# Nanobody substitutions against a bacterial SnoaL-like domain-containing protein

Target, a bacterial SnoaL-like domain-containing protein: MKKYLITLLIINFFSLGCENQKNITDDQVINIVREFFDAFDVNNKDRDKNLSKIVTDDFIICELGKFYKLDEFLDLVDPMLSSMISTSWNLTDHVVTIDNGIAHSFHNNSGVFTNVDENGVKTNTHMKWLESALVVNEQGSLKLKYYQSENISSKVDTIQ

Starting nanobody, numbered sequentially along the chain: QVQLVESGGGSVQAGGSLRLSCAASGNTRRIMSNGWFRQAPGKEREGVAALDIFLNLSYYADSVKGRFTVSLDNAKNTVYLQMNSLKPEDTALYYCAATKKYLPGRLSGEDDYDYWGQGTQVTVSA

Here is the predicted structure of the unmutated complex.
Amino acid sequence: MKKYLITLLIINFFSLGCENQKNITDDQVINIVREFFDAFDVNNKDRDKNLSKIVTDDFIICELGKFYKLDEFLDLVDPMLSSMISTSWNLTDHVVTIDNGIAHSFHNNSGVFTNVDENGVKTNTHMKWLESALVVNEQGSLKLKYYQSENISSKVDTIQ
Amino acid sequence: QVQLVESGGGSVQAGGSLRLSCAASGNTRRIMSNGWFRQAPGKEREGVAALDIFLNLSYYADSVKGRFTVSLDNAKNTVYLQMNSLKPEDTALYYCAATKKYLPGRLSGEDDYDYWGQGTQVTVSA
Repeated sequence: MKKYLITLLIINFFSLGCENQKNITDDQVINIVREFFDAFDVNNKDRDKNLSKIVTDDFIICELGKFYKLDEFLDLVDPMLSSMISTSWNLTDHVVTIDNGIAHSFHNNSGVFTNVDENGVKTNTHMKWLESALVVNEQGSLKLKYYQSENISSKVDTIQ
Repeated sequence: QVQLVESGGGSVQAGGSLRLSCAASGNTRRIMSNGWFRQAPGKEREGVAALDIFLNLSYYADSVKGRFTVSLDNAKNTVYLQMNSLKPEDTALYYCAATKKYLPGRLSGEDDYDYWGQGTQVTVSA
């Protein structure tokens, strides 16, 4: 009589599956929004490379009553940015809501920009916005999917 | 290439109102500023109003402040000049202009504008 011993092949270690669950934090959401504006800093020479890492392929920004794809938005702002010698954005009062790999935030944004014209005349432009962002997790990377800006004030001062 | 077409000119009595329209077509995406100019008979062409689109700021000649308002319908690519409390001295050929230059903080001169309409006549009778 042959007794056959069934050997149970026990895969010898527990799955480490909990390592794949990363919680999105408020600070990570705030940072991705900050990185978007850092890309537009007048001293940044890597704008397009920086932006490609932090926005989704289908990214949309709403400005002045229109929706723009990233390339369309860059075309819109490039004439303004090319004359600037100083750029500054101050984002404050962030409110973040996170649910299951998606985050929404809204905040105040105060910008100050200095440009110089062909005659050497300098101007300071002060802008304030109410803004919101939709942030998604794409394969472990946080990215902006949607951004909305509502300009609430603008002021231009000539300086010498 | 951008094309500008004015409309809405005509004749009114003093104290009346008109609304001029400037419809833009072609490659309008990068228009940064619109302007309105006028030329009265025997006079040099003068700037009347300007709109900085991105800043949403308007600028006016002193002679029209408080009476004229420039605005934009961005969905229609159309700029408006609302003219209220019209005076006989407002009689002129009115031109719409546009530029892709960033021109903050002032009512710009005609040399700053790249694209021009053909003009629409406004006549204000006493």

All structures and outcomes here are computed predictions, and none has been tested experimentally.

## L55Q+Y102D

The binder receives L55Q+Y102D, and the predicted outcome is a large decline in binding. In the starting design, CDR2 residue L55 lies against target T125 and M127 and makes a backbone hydrogen bond to target S154, while Y102 in CDR3 rests on target M80. The mutant has no reliable pose. Polar groups may suit these methionine surfaces poorly, but the two effects cannot be separated.

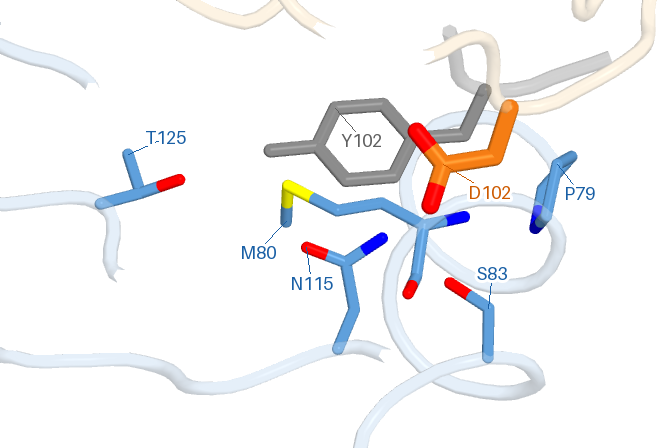
Y102D overlaid on the earlier pose near target M80 and T125, with the old side chain gray, the new one orange and target residues blue. Each close-up shows one of several predicted models, with close polar atoms joined by dashes; some don't hold up in repeat predictions, and the text doesn't count them.

## Y102L

The Y102L mutant is predicted to bind far more weakly than the best design so far, still the starting sequence. No dependable pose remains. Leucine is hydrophobic but shorter than tyrosine and lacks its flat ring, which suggests that hydrophobicity alone is not enough beside target M80.

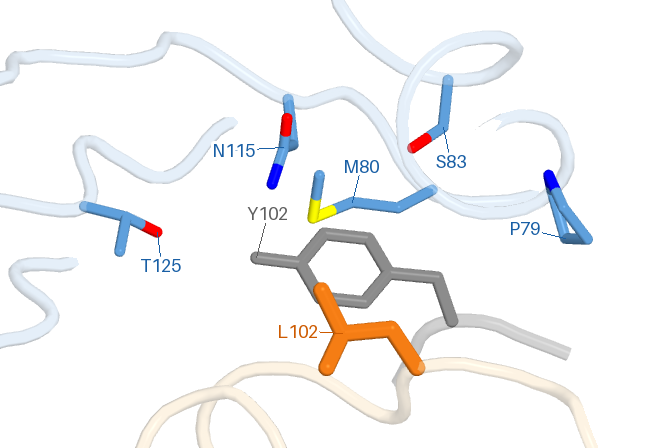
Y102L beside target P79, M80, S83, N115 and T125.

## K100R

Compared with the best design so far, K100R gives equivalent predicted binding. Lysine and arginine at this CDR3 position both just graze target P79, and the positive charge is preserved. Binder M32 gains contact with target M80 and binder Y102 hydrogen-bonds to target T125, with no net benefit. K100 stays.

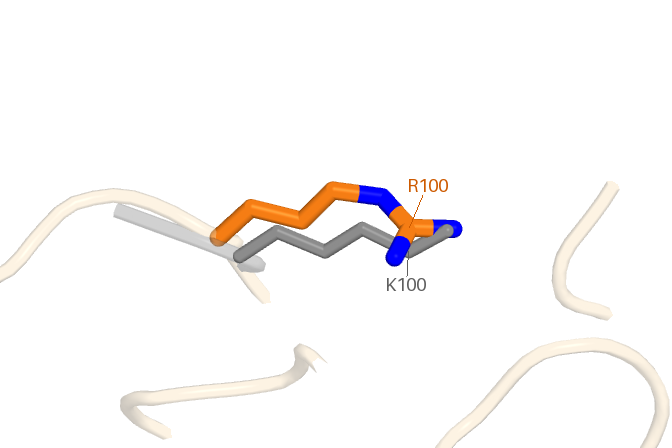
K100R, with no target residue close enough to be drawn.

## F54E+Y102R

With F54E+Y102R, predicted association is strongly disfavored relative to the best design so far. F54 in CDR2 normally sits among target E63, L64, L76, V77, M80 and M127. Glutamate would bring a charge into this mostly nonpolar patch, next to an acidic residue, while arginine removes the binder's other ring on target M80. Either could account for the lack of a trustworthy pose.

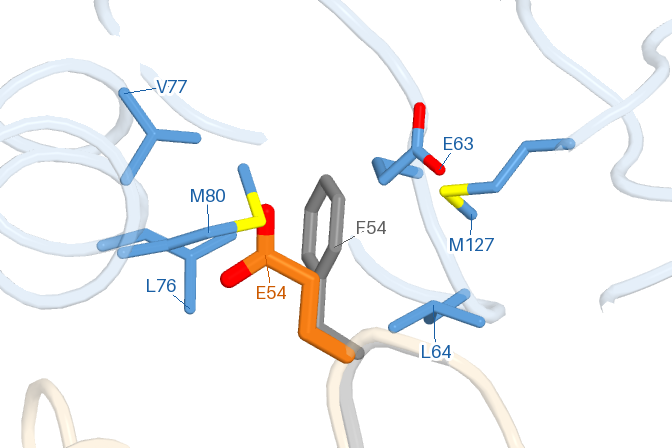
F54E overlaid on the earlier pose among target E63, L64, L76, V77, M80 and M127.

## R30F+L55W

The substitutions R30F+L55W bring a decline in predicted binding. In CDR1, position 30 trades contact with target D75 for E72 and L76, giving up a positive charge near acidic residues. W55 keeps the leucine's contacts and also reaches target M80, M84 and F113. However, binder F54 loses target E63 and M127, and binder P104 loses target V156. The tryptophan may be crowding its neighbor, though R30F could also be responsible.

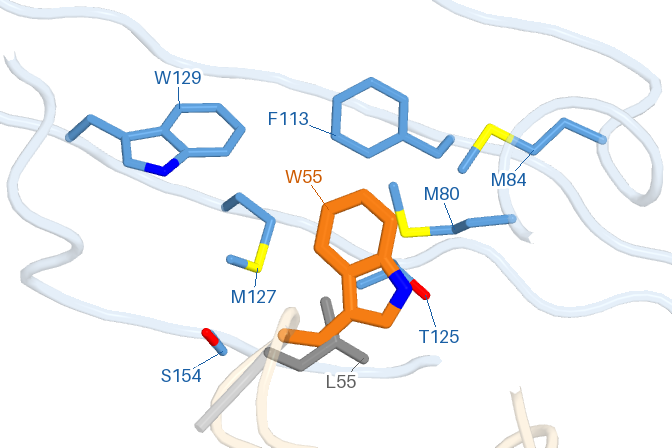
L55W among target M80, M84, F113, T125, M127, W129 and S154.

## P104A

Modelled binding of the P104A mutant is on par with that of the best design so far. The CDR3 proline rests on target V156, which alanine only brushes. Binder F54 also loses target V77, and framework residue N74 no longer packs against target K66. These contacts appear dispensable, but nothing is gained and P104 is retained.

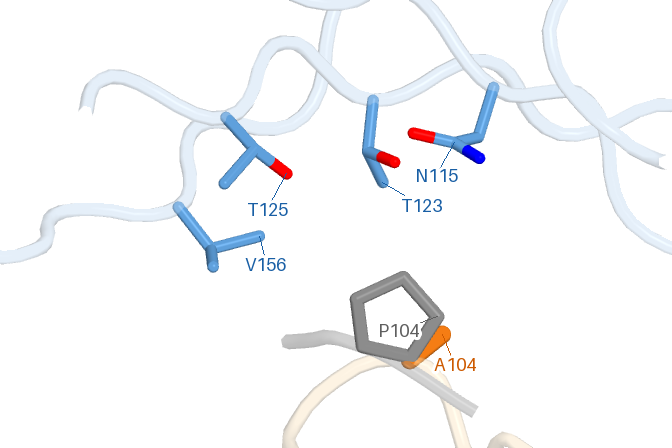
P104A near target N115, T123, T125 and V156.

## L55Q+L57A

Against the best design so far, L55Q+L57A produces much looser predicted binding, with no well-defined pose. Glutamine puts a long polar side chain where leucine meets target T125 and M127, and alanine cuts back the CDR2 side chain lying on target S154. Both mutants containing Q55 fare badly, but each carries a second substitution, so glutamine's share is uncertain.

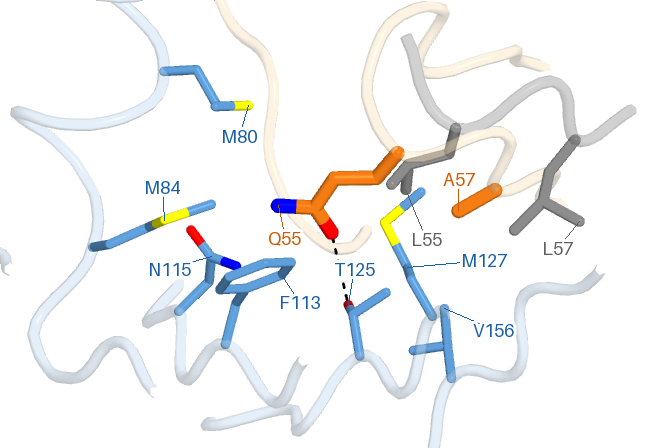
L55Q+L57A near target M80, T125, M127 and V156.

## P104L+G105R

For the binder carrying P104L+G105R, computed association is heavily disfavored relative to the best design so far. P104 lies on target V156 and G105 skims it, whereas the mutant cannot be placed with confidence. Since alanine is tolerated at 104, loss of the proline ring is an unlikely sole cause. Added bulk or the loss of glycine's backbone freedom may disturb CDR3.

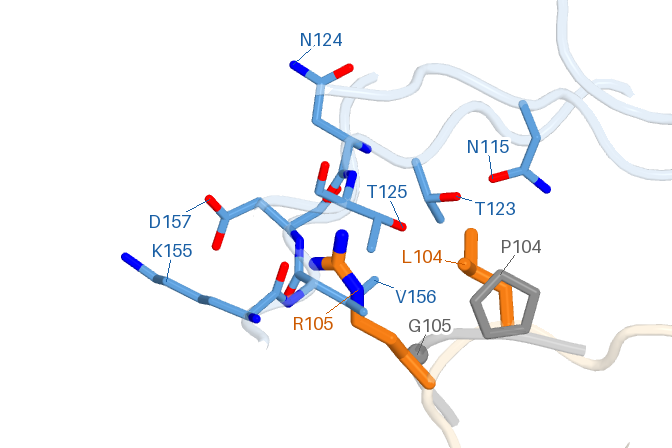
P104L+G105R overlaid on the earlier pose near target N115, T125, K155 and V156.

## L55S

L55S is made on its own, and predicted binding improves. Serine gives up the leucine's packing against target T125 and M127 but keeps the backbone hydrogen bond to target S154. Binder F54 moves away from target E63, L64 and V77 and onto M84 and F113, while binder M32 picks up target L76. A smaller residue at 55 plausibly lets the neighboring ring settle into a better hydrophobic site. This mutant becomes the best design so far.

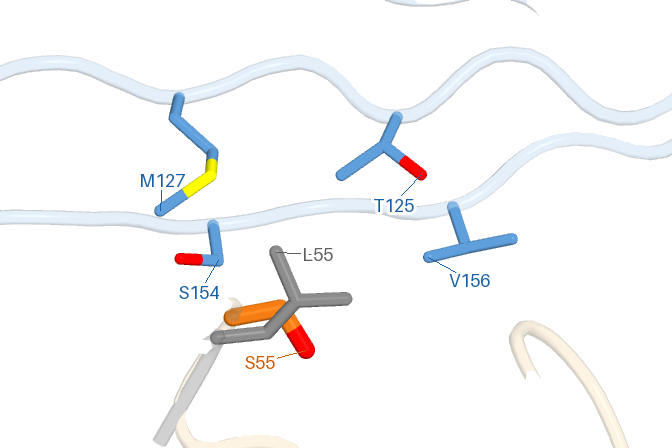
L55S beside target T125, M127, S154 and V156.

## I53L+P104Y

The I53L+P104Y mutant is expected to bind far more weakly than the best design so far, which now carries S55. In that design, CDR2 residue I53 touches target L64, and P104 lies against target N115 and V156. The mutant yields no credible pose. Altered branching next to binder F54 or a large ring at 104 could spoil the fit, but the contacts cannot say which.

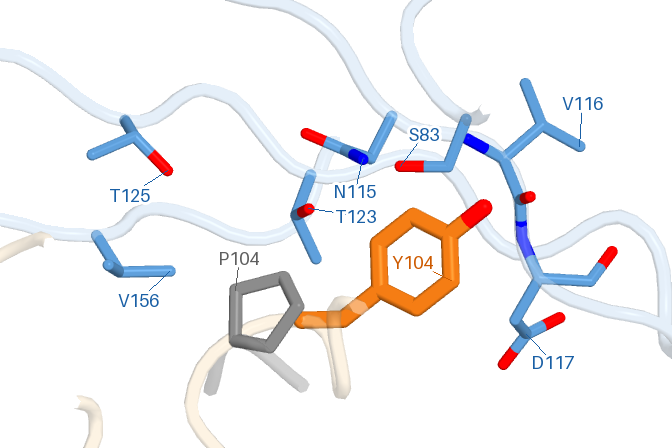
P104Y overlaid on the earlier pose near target N115, D117, T125 and V156.

## Y102N+P104H

Y102N+P104H gives much looser predicted binding than the best design so far. There, Y102 covers target M80, M84, N115 and T125 and hydrogen-bonds to T125. Asparagine exchanges all that packing for hydrogen bonds to target S83 and N115. H104 keeps target N115 and swaps V156 for V116 and D117, and binder M32 shifts from target L76 to P79. The new polar contacts probably cannot make up for the lost aromatic surface, although histidine may contribute to the drop.

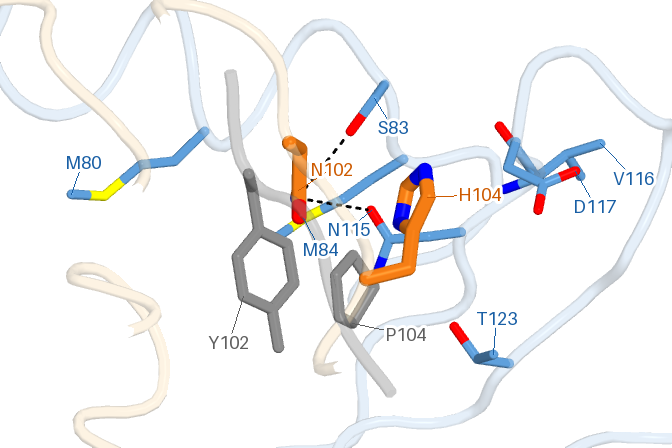
Y102N+P104H near target M80, S83, M84, N115, V116 and D117.

## R29Y+F54L

With R29Y+F54L, modelled association is far less favorable than for the best design so far. R29 in CDR1 lies against target Y68 and E72. Tyrosine instead contacts target E72 and D75 and hydrogen-bonds to the E72 backbone, but offers these acids no positive charge. L54 keeps target M80 and trades M84, F113 and M127 for L76 and V77. Both the missing charge and the missing ring are plausible costs.

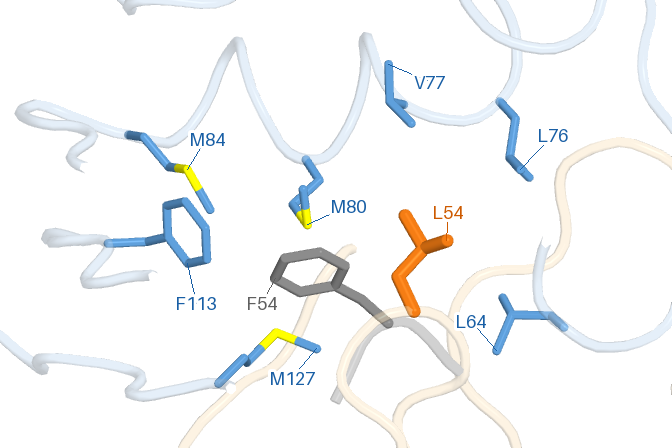
F54L among target L64, L76, V77, M80, M84, F113 and M127.

## I53T+F54Y

The binder receives I53T+F54Y, and predicted binding declines. T53 scarcely reaches target L64, on which isoleucine rests. Y54 hydrogen-bonds to target E63 and contacts L64, M80 and M127, but leaves M84 and F113. Its hydroxyl may draw the ring back toward the position it held before L55S, though the thinner contact at 53 could matter too.

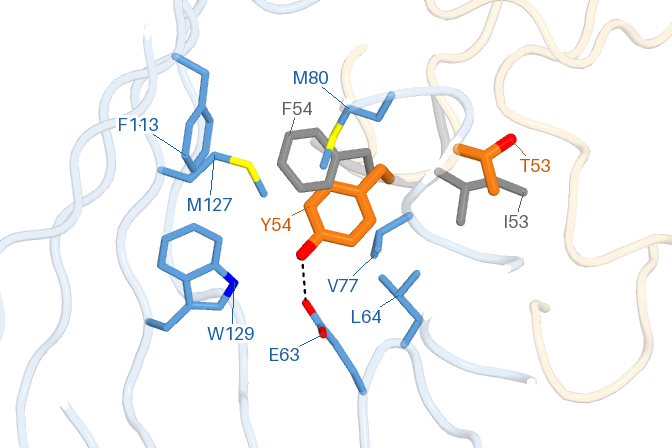
I53T+F54Y near target E63, L64, M80, F113 and M127.

## R29N+Y102K

Predicted binding of the R29N+Y102K mutant is far weaker than that of the best design so far, and its placement on the target is unreliable. Asparagine shortens and neutralizes the side chain beside target Y68 and E72. Lysine puts a flexible, charged chain where a ring covered target M80 and M84. The result fits the earlier losses at 102 without isolating that position.

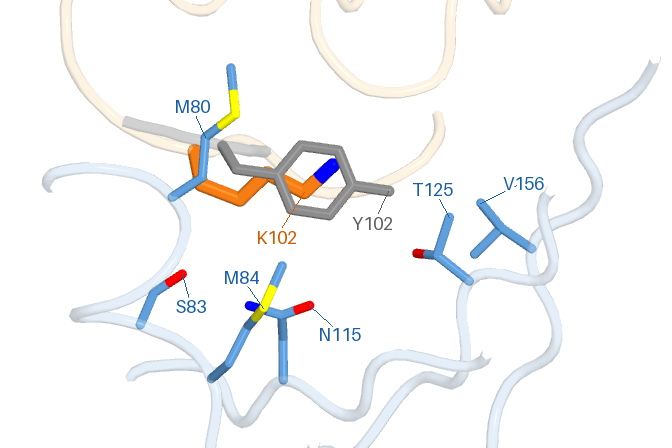
Y102K near target M80, S83, M84, N115, T125 and V156.

## Y102F+P104R

Relative to the best design so far, Y102F+P104R produces much looser computed binding and no convincing pose. Phenylalanine keeps a ring for target M80 and M84 but cannot hydrogen-bond to target T125. Arginine adds length and charge where proline meets target N115 and V156. Enlarging position 104 recurs in poorly faring mutants, so this says little about phenylalanine alone.

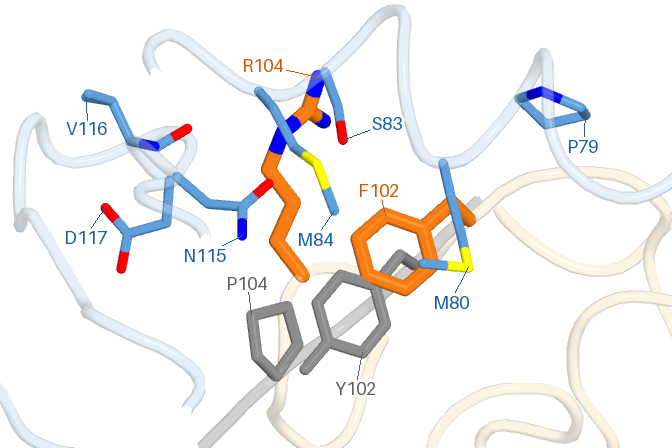
Y102F+P104R near target M80, M84, N115, V116 and D117.

## S55T+Y102W

For the binder carrying S55T+Y102W, predicted association is favored over the best design so far. T55 retains the backbone hydrogen bond to target S154 and adds packing against M127 and S154, presumably through its extra methyl group. W102 covers the same target residues as tyrosine, M80, M84, N115 and T125, with a broader ring. The hydrogen bond to T125 disappears, so it seems inessential.

Elsewhere, binder R29 gains a hydrogen bond to the backbone of target F67 and stops packing on E72, binder M32 reaches target L64, and binder F54 loses target M84. Neither substitution can be credited alone, and both are carried forward.

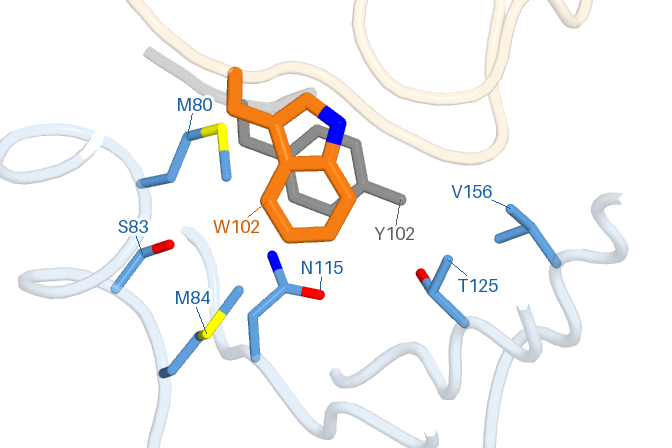
Y102W beside target M80, S83, M84, N115, T125 and V156.

## T55P+P104T

T55P+P104T is introduced into this updated design, and predicted binding falls sharply. P55 contacts target T125 and M127 and still makes the backbone hydrogen bond to target S154. T104 loses target N115 and finds no lasting partner, while binder W102 loses target T125 and binder M32 loses target L64. These modest changes do not fully explain so large a drop. Adding one proline and removing another may strain the loops.

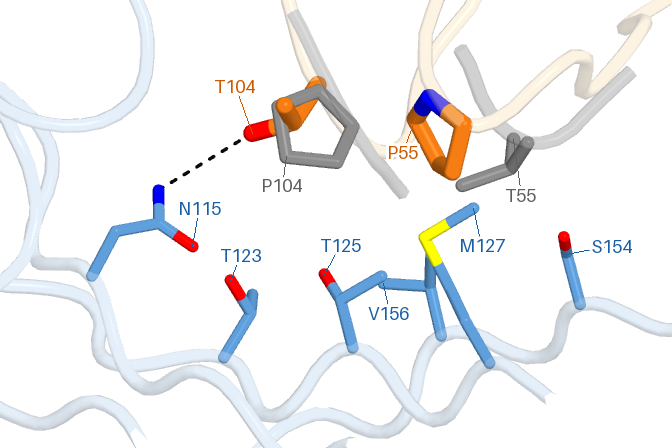
T55P+P104T near target N115, T123, T125, M127, S154 and V156.

## M32L+S108G

The M32L+S108G mutant is predicted to bind more strongly than the best design so far. In CDR1, M32 lies against target L64 and L76, whereas L32 lies against L76 and M80. The branched, less flexible leucine may fit this hydrophobic face more snugly. Position 108 in CDR3 has no persistent target contact as serine or glycine, so any effect there is probably indirect. The contributions are not separated, and both substitutions are kept.

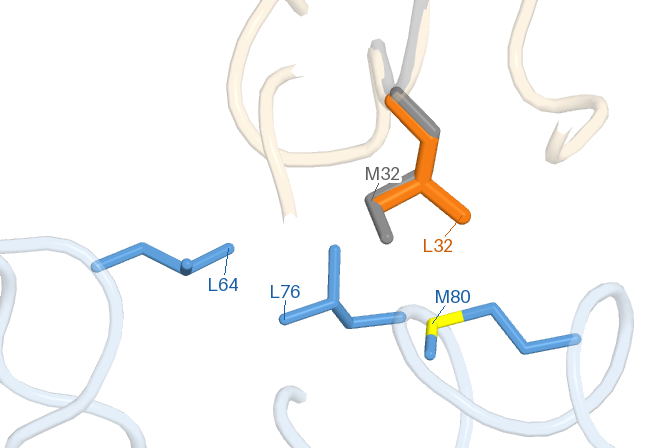
M32L beside target L64, L76 and M80.

## What this target wants from a binder

The best design overall carries M32L+L55T+Y102W+S108G. It has a confidently modelled interface and is predicted to bind far better than the starting nanobody.

Final sequence: QVQLVESGGGSVQAGGSLRLSCAASGNTRRILSNGWFRQAPGKEREGVAALDIFTNLSYYADSVKGRFTVSLDNAKNTVYLQMNSLKPEDTALYYCAATKKWLPGRLGGEDDYDYWGQGTQVTVSA

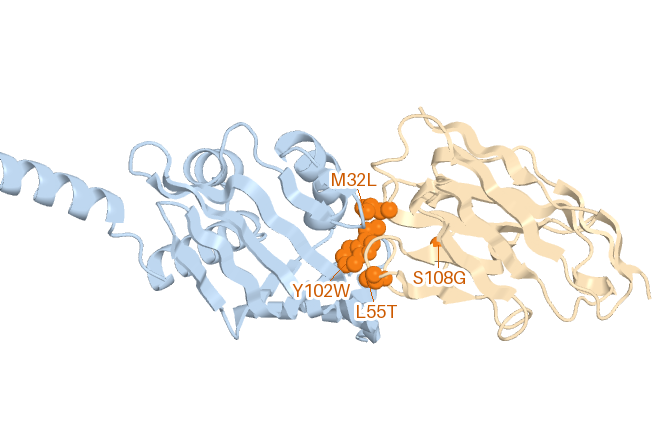
The whole final complex, with the target pale blue, the binder pale orange and side chains that differ from the start as orange spheres.

The predictions favor hydrophobic coverage of target M80 from all three CDRs. Binder L32 meets target L76 and M80, binder F54 meets target M80 and M127, and binder W102 spans target M80, M84, N115 and T125. Position 102 appears to need a large aromatic side chain, tryptophan or tyrosine, and leucine alone causes a large predicted loss. Phenylalanine is favored at 54, although its alternatives appear only in double mutants.

At binder position 55, the predictions favor a small residue, serine or threonine, that keeps the backbone hydrogen bond to target S154 and seems to leave room for F54. Nearby, binder L57 lies along target S154, K155 and V156. Position 104 does best when compact, as proline or alanine.

Polar contacts border this core in the final model. Binder R29 forms a salt bridge with target E72, rests on Y68 and hydrogen-bonds to the F67 backbone. Binder R30 meets target D75, and framework N74 hydrogen-bonds to the backbone of target L64. Binder D112 sits near the like-charged target E118, a possible liability that remains untested.

The predictions disfavor mutants with charged or small polar residues at binder positions 54 or 102, bulky residues at 55 or 104, or loss of the arginines at 29 or 30, though this evidence comes from paired substitutions. Extra contacts or hydrogen bonds do not by themselves improve predicted binding, and here they tend to disappoint when the packing of the aromatic residues at 54 and 102 is disturbed.